Target, an HTH TetR-type domain-containing protein (possibly just one domain of it): MSPKQKRGEATAEQLLDAALRVYAESGEQGLTVAALTRASGVSLGSLYHHFGSVDGLMNALVMRWLERLLGELVKALEHTRTAHTGIRALVGAYLAFAQEHREAARLLHSSYADRQGMADGNRLRDTQEARLSPLAQWAQRHVDSGELAPLPAPLLESLILGPVVAVARRWLSGIDDVDLDEAAVVLPDRIWRSVSAETK

Starting design, a 73-residue minibinder: SFFLYLLRFVSSVRSIAESDGDDDVSSLEARAARLADFIARSGLSPDSARYQYGMAVLERLMREIEEERRRER

This is the structural model for those sequences.
């Protein structure tokens, strides 16, 4: 990698780091060119060249943190052998991520992130491409083994991750009526019962 | 929820970009071709966060291909 490319990547990183700080301090309404250039020390021209716009910068920030969250979830699954232990690992990793990266998690669970996702919400179908996901592949293996109920992938994802997303959103809102350590203990068995092929 | 939908998209892009694990030119080129095809078939707007993310990953792969070609000279 050339020195120019390395400097360009460092500048993009500075902008992304500053964008999270501005969001954390001032929310969506604080996301102005002036605030972002001031916080990053990077010029308007450089912001435009790297990201095209403030929206482009914020889109990249959201996707960067989704990528990091995904990495933690996939890593957590790599050390598990059963669907039940996998669910426990996913819930634990999700809640640990939210606690370790509170401001990024707040952004990811924000109405801003929802609106960015809605722009093309119906364009990608749940098709063969959905099966390329490591999380989808993990779920399919445990359906095939008979551990997980053979539900459509979007329903399995909603049942497995939906409850932890909802708990994280509540905790991140600042209401302070949910203990994430308790949630990490309680949620896995409840989720397991909702998706287990064994019914009682 | 749009959050889980976005997470699934990121997961698919990463799976394609990181398949097979080898970093030689032909492996990187195969991954780049699959990713380009995935983005093209997606129907996503060039202005969308998902399209922009997919293209950024593709561009990173293309830079890696160029670097690996230089090493082989």
């Amino acid at each position: 990698m050339s020195p120019k490319q390395k400097r360009g990547e460092a500048t993009a990183e500075q902008l992304l780091d500053a964008a999270l700080r501005v969001y954390a301090e001032s929310g969506e309404q604080g996301l102005t060119v002036a605030a972002l250039t001031r916080a990053s020390g990077v010029s308007l021209g450089s912001l435009y060249h790297h990201f095209g716009s403030v929206d482009g910068l914020m889109n990249a920030l959201v996707m960067r943190w989704l990528e990091r969250l995904l990495g933690e979830l996939v890593k957590a699954l790599e050390h598990t052998r059963t669907a039940h232990t996998g669910i426990r690992a996913l819930v634990g990793a999700y809640l640990a991520f939210a606690q370790e990266h509170r401001e990024a998690a707040r952004l990811l669970h924000s109405s801003y992130a929802d609106r960015q996702g809605m722009a093309d919400g119906n364009r990608l179908r749940d098709t063969q491409e959905a099966r390329l996901s490591p999380l989808a592949q993990w779920a399919q293996r445990h359906v095939d083994s008979g551990e997980l109920a053979p539900l459509p992938a979007p329903l399995l994802e909603s049942l497995i991750l939906g409850p932890v997303v909802a708990v994280a959103r509540r905790w991140l809102s600042g209401i302070d009526d949910v203990d994430l350590d308790e949630a990490a203990v309680v949620l896995p068995d409840r989720i397991w019962r909702s998706v287990s092929a064994e019914t009682k | 929820s749009f959050f889980l939908y976005l997470l699934r998209f990121v997961s698919s892009v990463r799976s394609i970009a990181e398949s097979d694990g080898d970093d030689d030119v032909s492996s990187l080129e195969a991954r780049a071709a699959r990713l380009a095809d995935f983005i093209a078939r997606s129907g996503l707007s060039p202005d969308s966060a998902r399209y922009q993310y997919g293209m950024a990953v593709l561009e990173r792969l293309m830079r890696e291909i160029e670097e690996e070609r230089r090493r082989e000279r």

The site was mostly helical, with a hydrophobic patch around target Met63, Leu66, Leu70 and Val165, bordered by acidic residues and a loop carrying target Asp120. The binder laid its first helix across the patch, with further contacts from its other two helices and the loop between them. All structures and binding outcomes here were computed, not measured.

The first variant put valine in place of Leu7, methionine in place of Arg8 and tryptophan in place of Arg34. Leu7 had rested on target Leu70, Arg8 had salt-bridged to target Glu157, and Arg34 had no steady partner. By prediction, this variant may well bind less tightly than the start. Met8 lay against target Leu135, Ala136 and Glu157, while Val7 and Trp34 only grazed the target. Losing the charge pair or shortening the leucine could explain the drop.

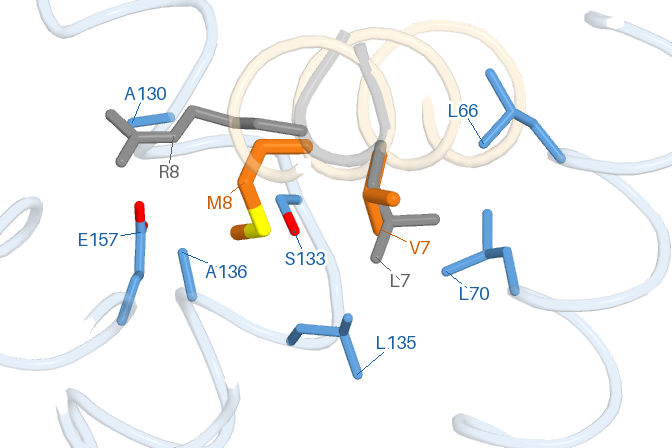
Met8 and Val7 near target Leu70, Leu135 and Glu157, with old side chains gray, new ones orange and target residues blue. These views use one predicted model apiece and draw its polar contacts as dashes; the discussion ignores those that don't recur across predictions.

Next came asparagine in place of Phe2, which had covered target Gly117 and Met118, and glutamine in place of Arg14, which had touched target Leu70 and salt-bridged to target Glu67. The pair was predicted to leave binding about unchanged. Asn2 hydrogen-bonded to the backbone of target Asp114 and Gln14 to target Glu67, perhaps offsetting the losses. The start remained the running best.

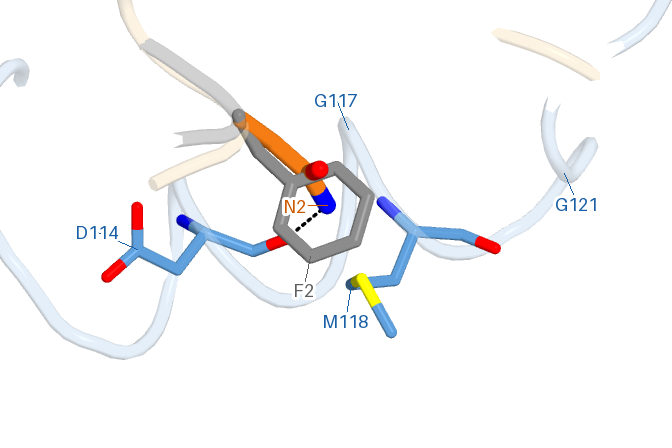
Asparagine in place of Phe2, by target Asp114, Gly117 and Met118.

Another variant had isoleucine in place of Leu4, which had touched target Leu161, and glutamate in place of Arg41, the salt-bridge partner of target Glu129. In the model it probably bound more strongly, and it became the running best. Ile4 leaned on target Glu157, and Glu41 had no steady contact. Binder Ser1 and Phe2 gained hydrogen bonds to target Arg169 and Asp114 respectively, so a better-seated helix tip may have outweighed the lost bridge.

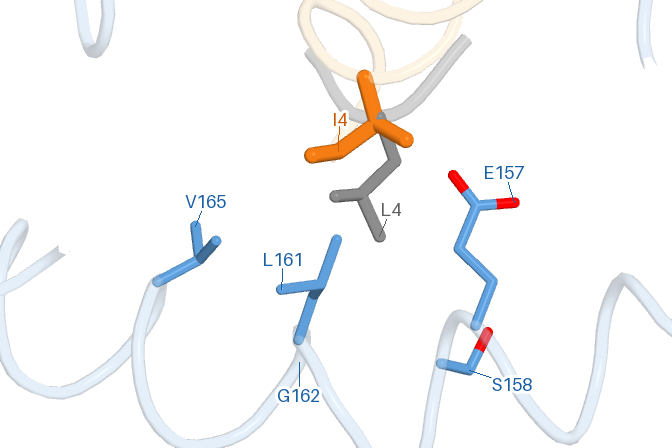
Isoleucine in place of Leu4, by target Glu157, Leu161 and Val165.

On that background, asparagine in place of Phe2 was paired with threonine in place of Ser15. Phe2 had lain over target Asp114, Gly117 and Met118, and Ser15 had hydrogen-bonded to the backbone of target Leu132. The prediction was that this variant may well bind less tightly. Both positions still made hydrogen bonds, but those from binder Ser1 and Phe3 to target Arg169 and Asp114 disappeared, suggesting a shifted helix tip.

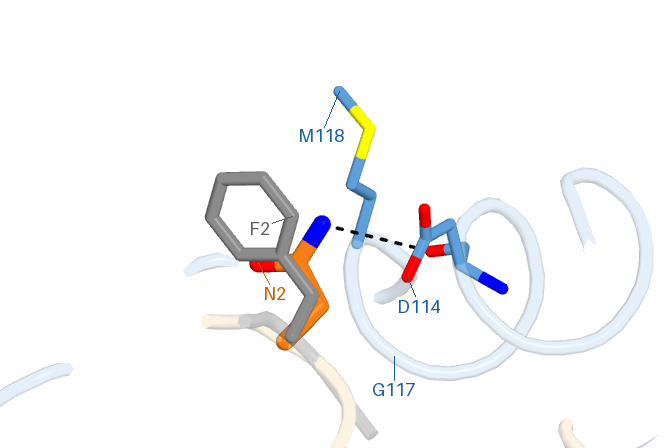
Asparagine in place of Phe2, against target Asp114, Gly117 and Met118.

Asparagine in place of Phe2 was then combined with alanine in place of Ser12, which had touched target Leu132 and hydrogen-bonded to the backbone of target Glu129. These mutations left predicted binding essentially where it was, and were not kept. Asn2 still covered the same patch, and Ala12 nestled against both of serine's neighbors. With Asn2 tolerated in two variants, Thr15 looked the likelier culprit in the previous one, though it was never tried alone.

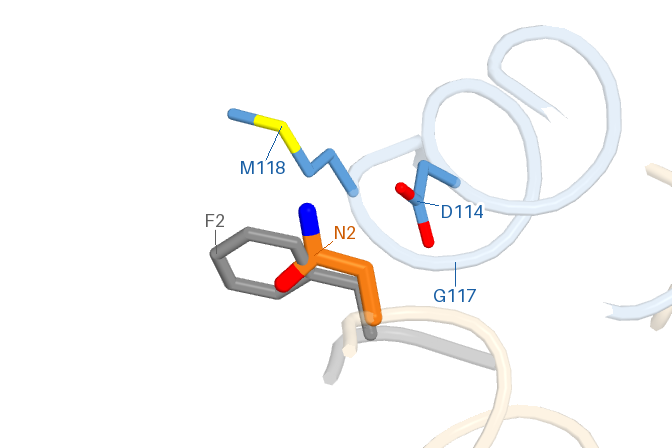
Asparagine in place of Phe2, beside target Asp114, Gly117 and Met118.

The following variant carried valine in place of Leu7 and histidine in place of Tyr53. Leu7 had sat on target Leu66 and Leu70, while Tyr53 had lain against target Met63 and hydrogen-bonded to target Glu67. As modelled, it probably bound far less strongly. No reliable bound arrangement emerged, so the new contacts were unknown. Shrinking two side chains over the hydrophobic patch may have left it poorly filled.

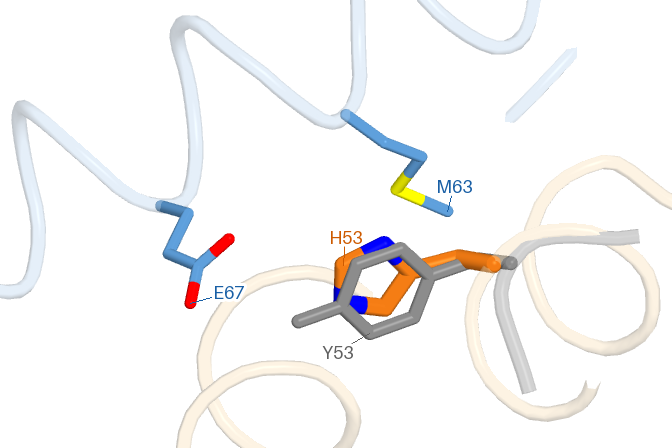
Histidine in place of Tyr53, with target Met63 and Glu67.

Glutamate in place of Tyr5, asparagine in place of Ser45 and isoleucine in place of binder Glu67 were tried together. The first two old residues had only brushed the target, and the third had hydrogen-bonded to the backbone of target Met1. This variant may well bind less tightly, according to the computation. None of the replacements found a firm partner, and the helix tip lost its hydrogen bonds to target Asp114 and Arg169. Extra negative charge near an acidic surface may have contributed.

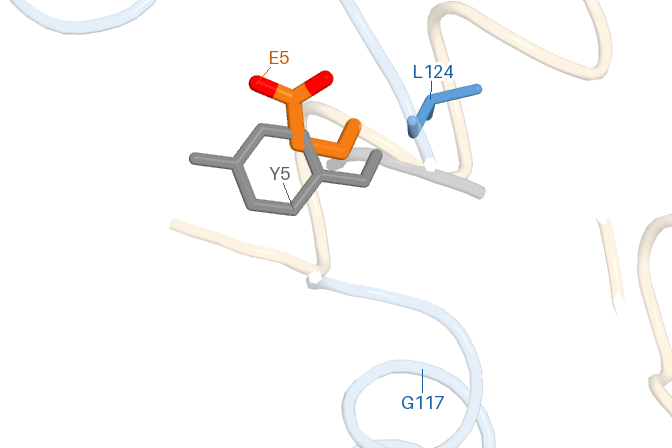
Glutamate in place of Tyr5, with target Gly117 and Leu124.

Then came methionine in place of Ser1, which had hydrogen-bonded to target Arg169, and leucine in place of Arg50, which had bonded to the backbone of target Gln116 and Gly117. Together they were predicted to weaken binding sharply. Met1 settled on target Gly162 and Val165, and Leu50 on target Met63, Asp120 and Leu124. Arginine can donate hydrogen bonds to backbone carbonyls and leucine's side chain cannot, so the new packing was apparently a poor trade.

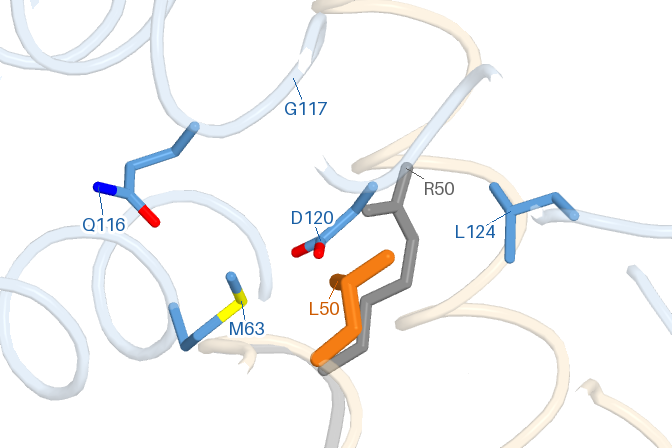
Leucine in place of Arg50, among target Met63, Gln116, Gly117 and Asp120.

Leucine in place of Arg50 was also tried with phenylalanine in place of Tyr53, changing the side chains that had bonded to the target backbone and to target Glu67. This variant probably bound much less strongly in the model. Leu50 touched target Met63 and Asp120, and Phe53 kept tyrosine's packing but lacked its hydrogen-bonding hydroxyl. Two large drops sharing Leu50 implicated the loss of arginine, although the hydroxyl may have mattered too.

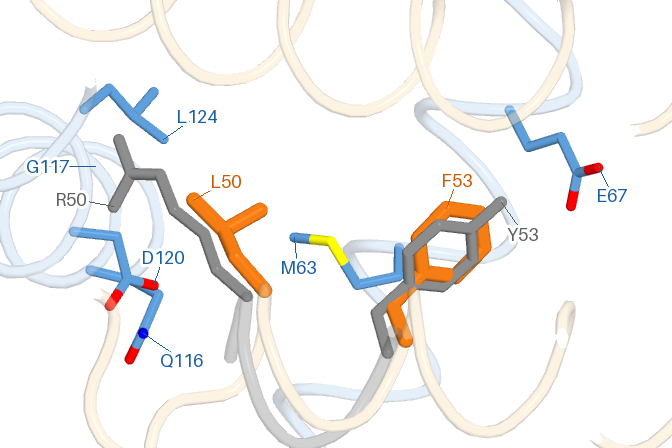
Leu50 and Phe53 with target Met63, Glu67, Gln116 and Gly117.

Another variant combined proline in place of Phe9, leucine in place of Arg14 and methionine in place of Leu44. Phe9 had touched target Glu129, Arg14 had paired with target Glu67, and Leu44 had rested on target Asp120 and Leu124. By prediction, it may well bind far less tightly. The complex could not be modelled with confidence. Proline lacks the amide hydrogen a helix needs, making it my main suspect, though the salt bridge was also removed.

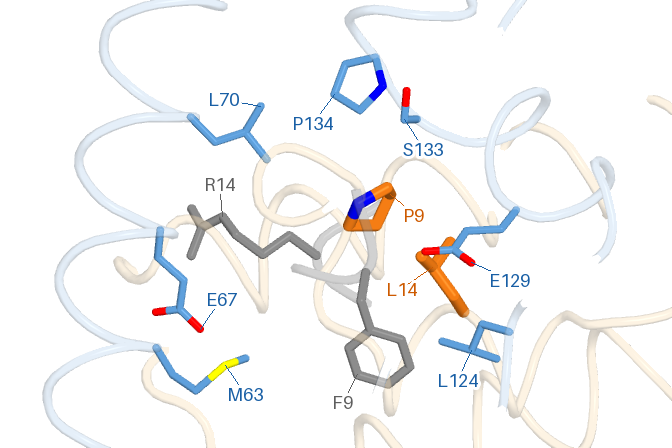
Pro9 and Leu14 with target Glu67, Leu70, Leu124 and Glu129.

Aspartate in place of Ser48 came with serine in place of binder Glu67. The old residues had hydrogen-bonded to target Asp120 and the backbone of target Met1, respectively. The mutations greatly weakened computed binding. Ser67 had no lasting contact, and Asp48 sat close to target Asp120, likely turning a hydrogen bond into repulsion between like charges.

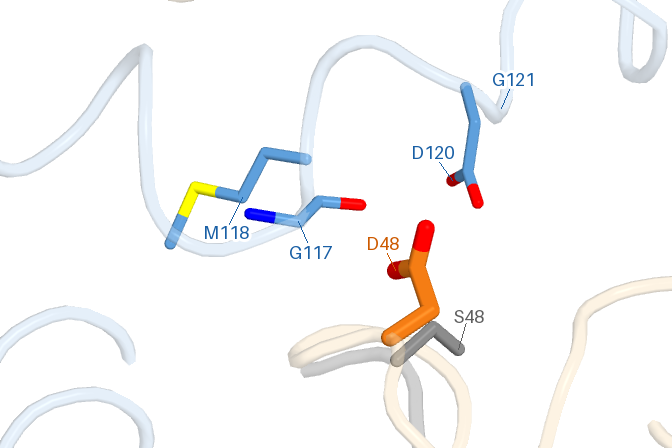
Aspartate in place of Ser48, next to target Asp120.

Next were histidine in place of Phe3, leucine in place of Phe9 and phenylalanine in place of Leu44. Phe3 had sat among target Leu66, His109, Ala113 and Val165, Phe9 on target Glu129, and Leu44 on target Asp120 and Leu124. The modelled variant probably bound far less strongly. His3 hydrogen-bonded to target Tyr94 and the backbone of target Leu108, but left target Leu66 and Val165. Leu9 kept its contact, while Phe44 merely skimmed target Asp120. A polar ring may have suited the largely greasy pocket poorly.

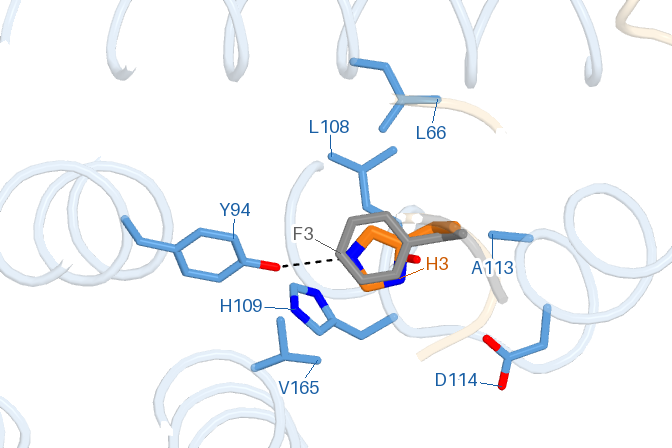
Histidine in place of Phe3, among target Leu66, Tyr94, Leu108, His109 and Val165.

Glutamine in place of Phe2 was paired with proline in place of Leu7, altering the contacts with target Asp114, Gly117 and Met118 and with target Leu66 and Leu70. The prediction was that this variant may well bind much less tightly. No trustworthy placement was found. Since position 2 had tolerated an amide, a proline disrupting the helix and removing leucine's packing seemed the likelier cause.

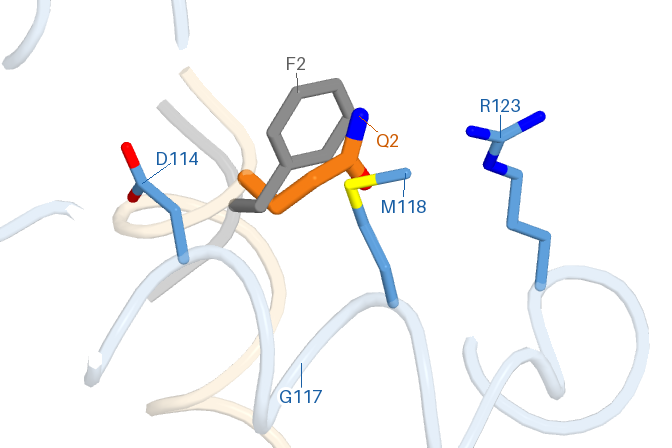
Glutamine in place of Phe2, with target Asp114, Gly117 and Met118.

A further variant had glycine in place of Ser11, which had touched target Leu70 and hydrogen-bonded to target Ser133, and glutamine in place of Ser42, which had only grazed target Arg123. These mutations were predicted to strengthen binding, giving a new running best. Gly11 made only light contact, while Gln42 reached the backbone of target Arg125 with a hydrogen bond. Glycine usually destabilizes helices, but here it may have let the helix settle closer; the two contributions could not be separated.

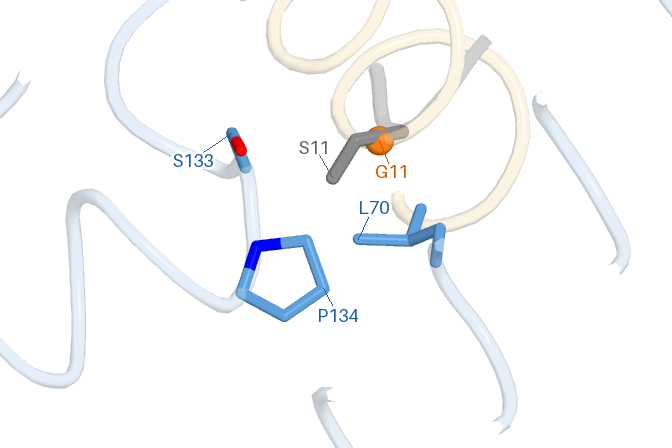
Glycine in place of Ser11, facing target Leu70, Ser133 and Pro134.

Onto that went tyrosine in place of Phe2, histidine in place of Phe9 and alanine in place of Ser12. Phe2 had by then rested on target Gly117, Phe9 had scarcely reached the target, and Ser12 had bonded to the backbone of target Glu129 and Ala130. In the model this variant probably bound more strongly, and all three mutations were kept. Tyr2 spread over target Asp114, Gly117 and Met118, with a backbone hydrogen bond to the aspartate. His9 hydrogen-bonded to target Glu129, and Ala12 fitted against that residue and target Leu132. Broader coverage and a polar partner for the glutamate plausibly both helped.

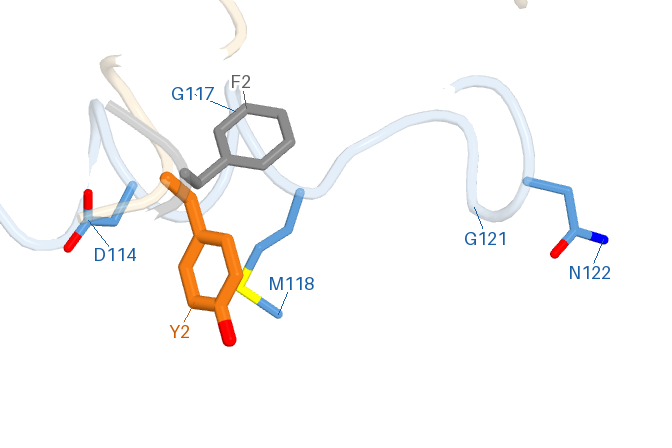
Tyrosine in place of Phe2, over target Asp114, Gly117 and Met118.

Aspartate in place of Ser1 was then tried with arginine in place of Glu66. Ser1 had been loosely near target Asp114 and Arg169, and binder Glu66 had no steady partner. By prediction, this variant may well bind about as tightly as the running best, and it was not kept. Asp1 touched target Val165 and salt-bridged to target Arg169, while Arg66 brushed target Gln5. The contacts did not explain why the new bridge brought no gain.

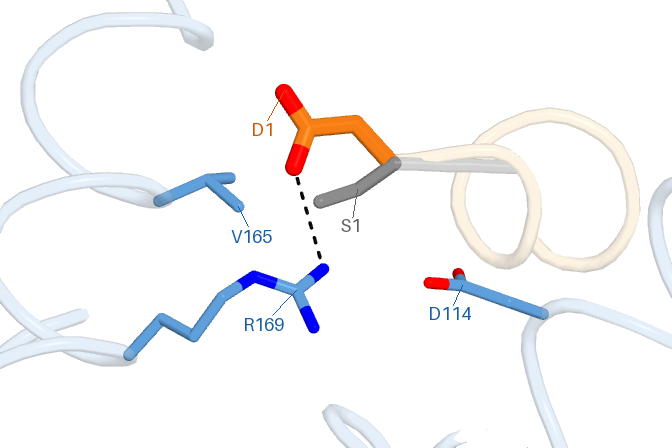
Aspartate in place of Ser1, near target Asp114, Val165 and Arg169.

The best design overall carried Tyr2, Ile4, His9, Gly11, Ala12, Glu41 and Gln42. Its interface was modelled with confidence, and it was predicted to bind far better than the start.

Final sequence: SYFIYLLRHVGAVRSIAESDGDDDVSSLEARAARLADFIAEQGLSPDSARYQYGMAVLERLMREIEEERRRER

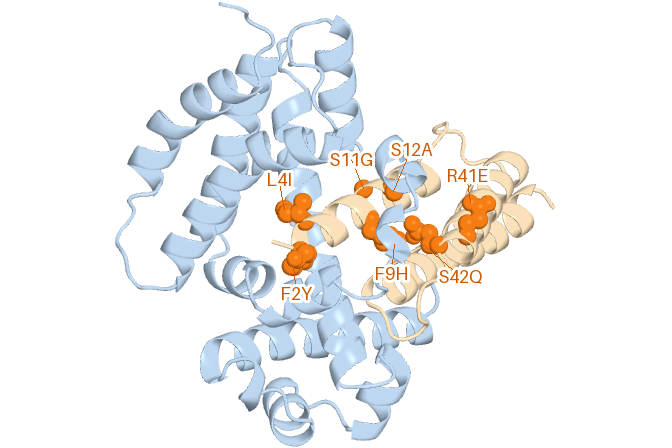
The final complex, with the target pale blue, the binder pale orange and side chains that differ from the start as orange spheres.

For this target, the predictions favor a hydrophobic face on the binder's first helix: Phe3 in the pocket by target Leu66 and Val165, Ile4 beside it, and a full-length Leu7 over target Leu70. They favor small residues at binder positions 11 and 12 and a hydrogen-bonding ring at 9, while position 2 accepts asparagine but holds tyrosine in the best design. Around that face, they favor polar partners: Arg8 for target Glu157, Ser48 for target Asp120, Arg50 for the backbone near target Gly117, and Tyr53 plus arginine or glutamine at 14 for target Glu67.

Because mutations came in groups, each assignment is an inference. Still, the predictions argue against proline in the first helix, a polar ring at 3, an acid facing target Asp120, and trading the hydrogen bonds of Arg50 for hydrophobic contact.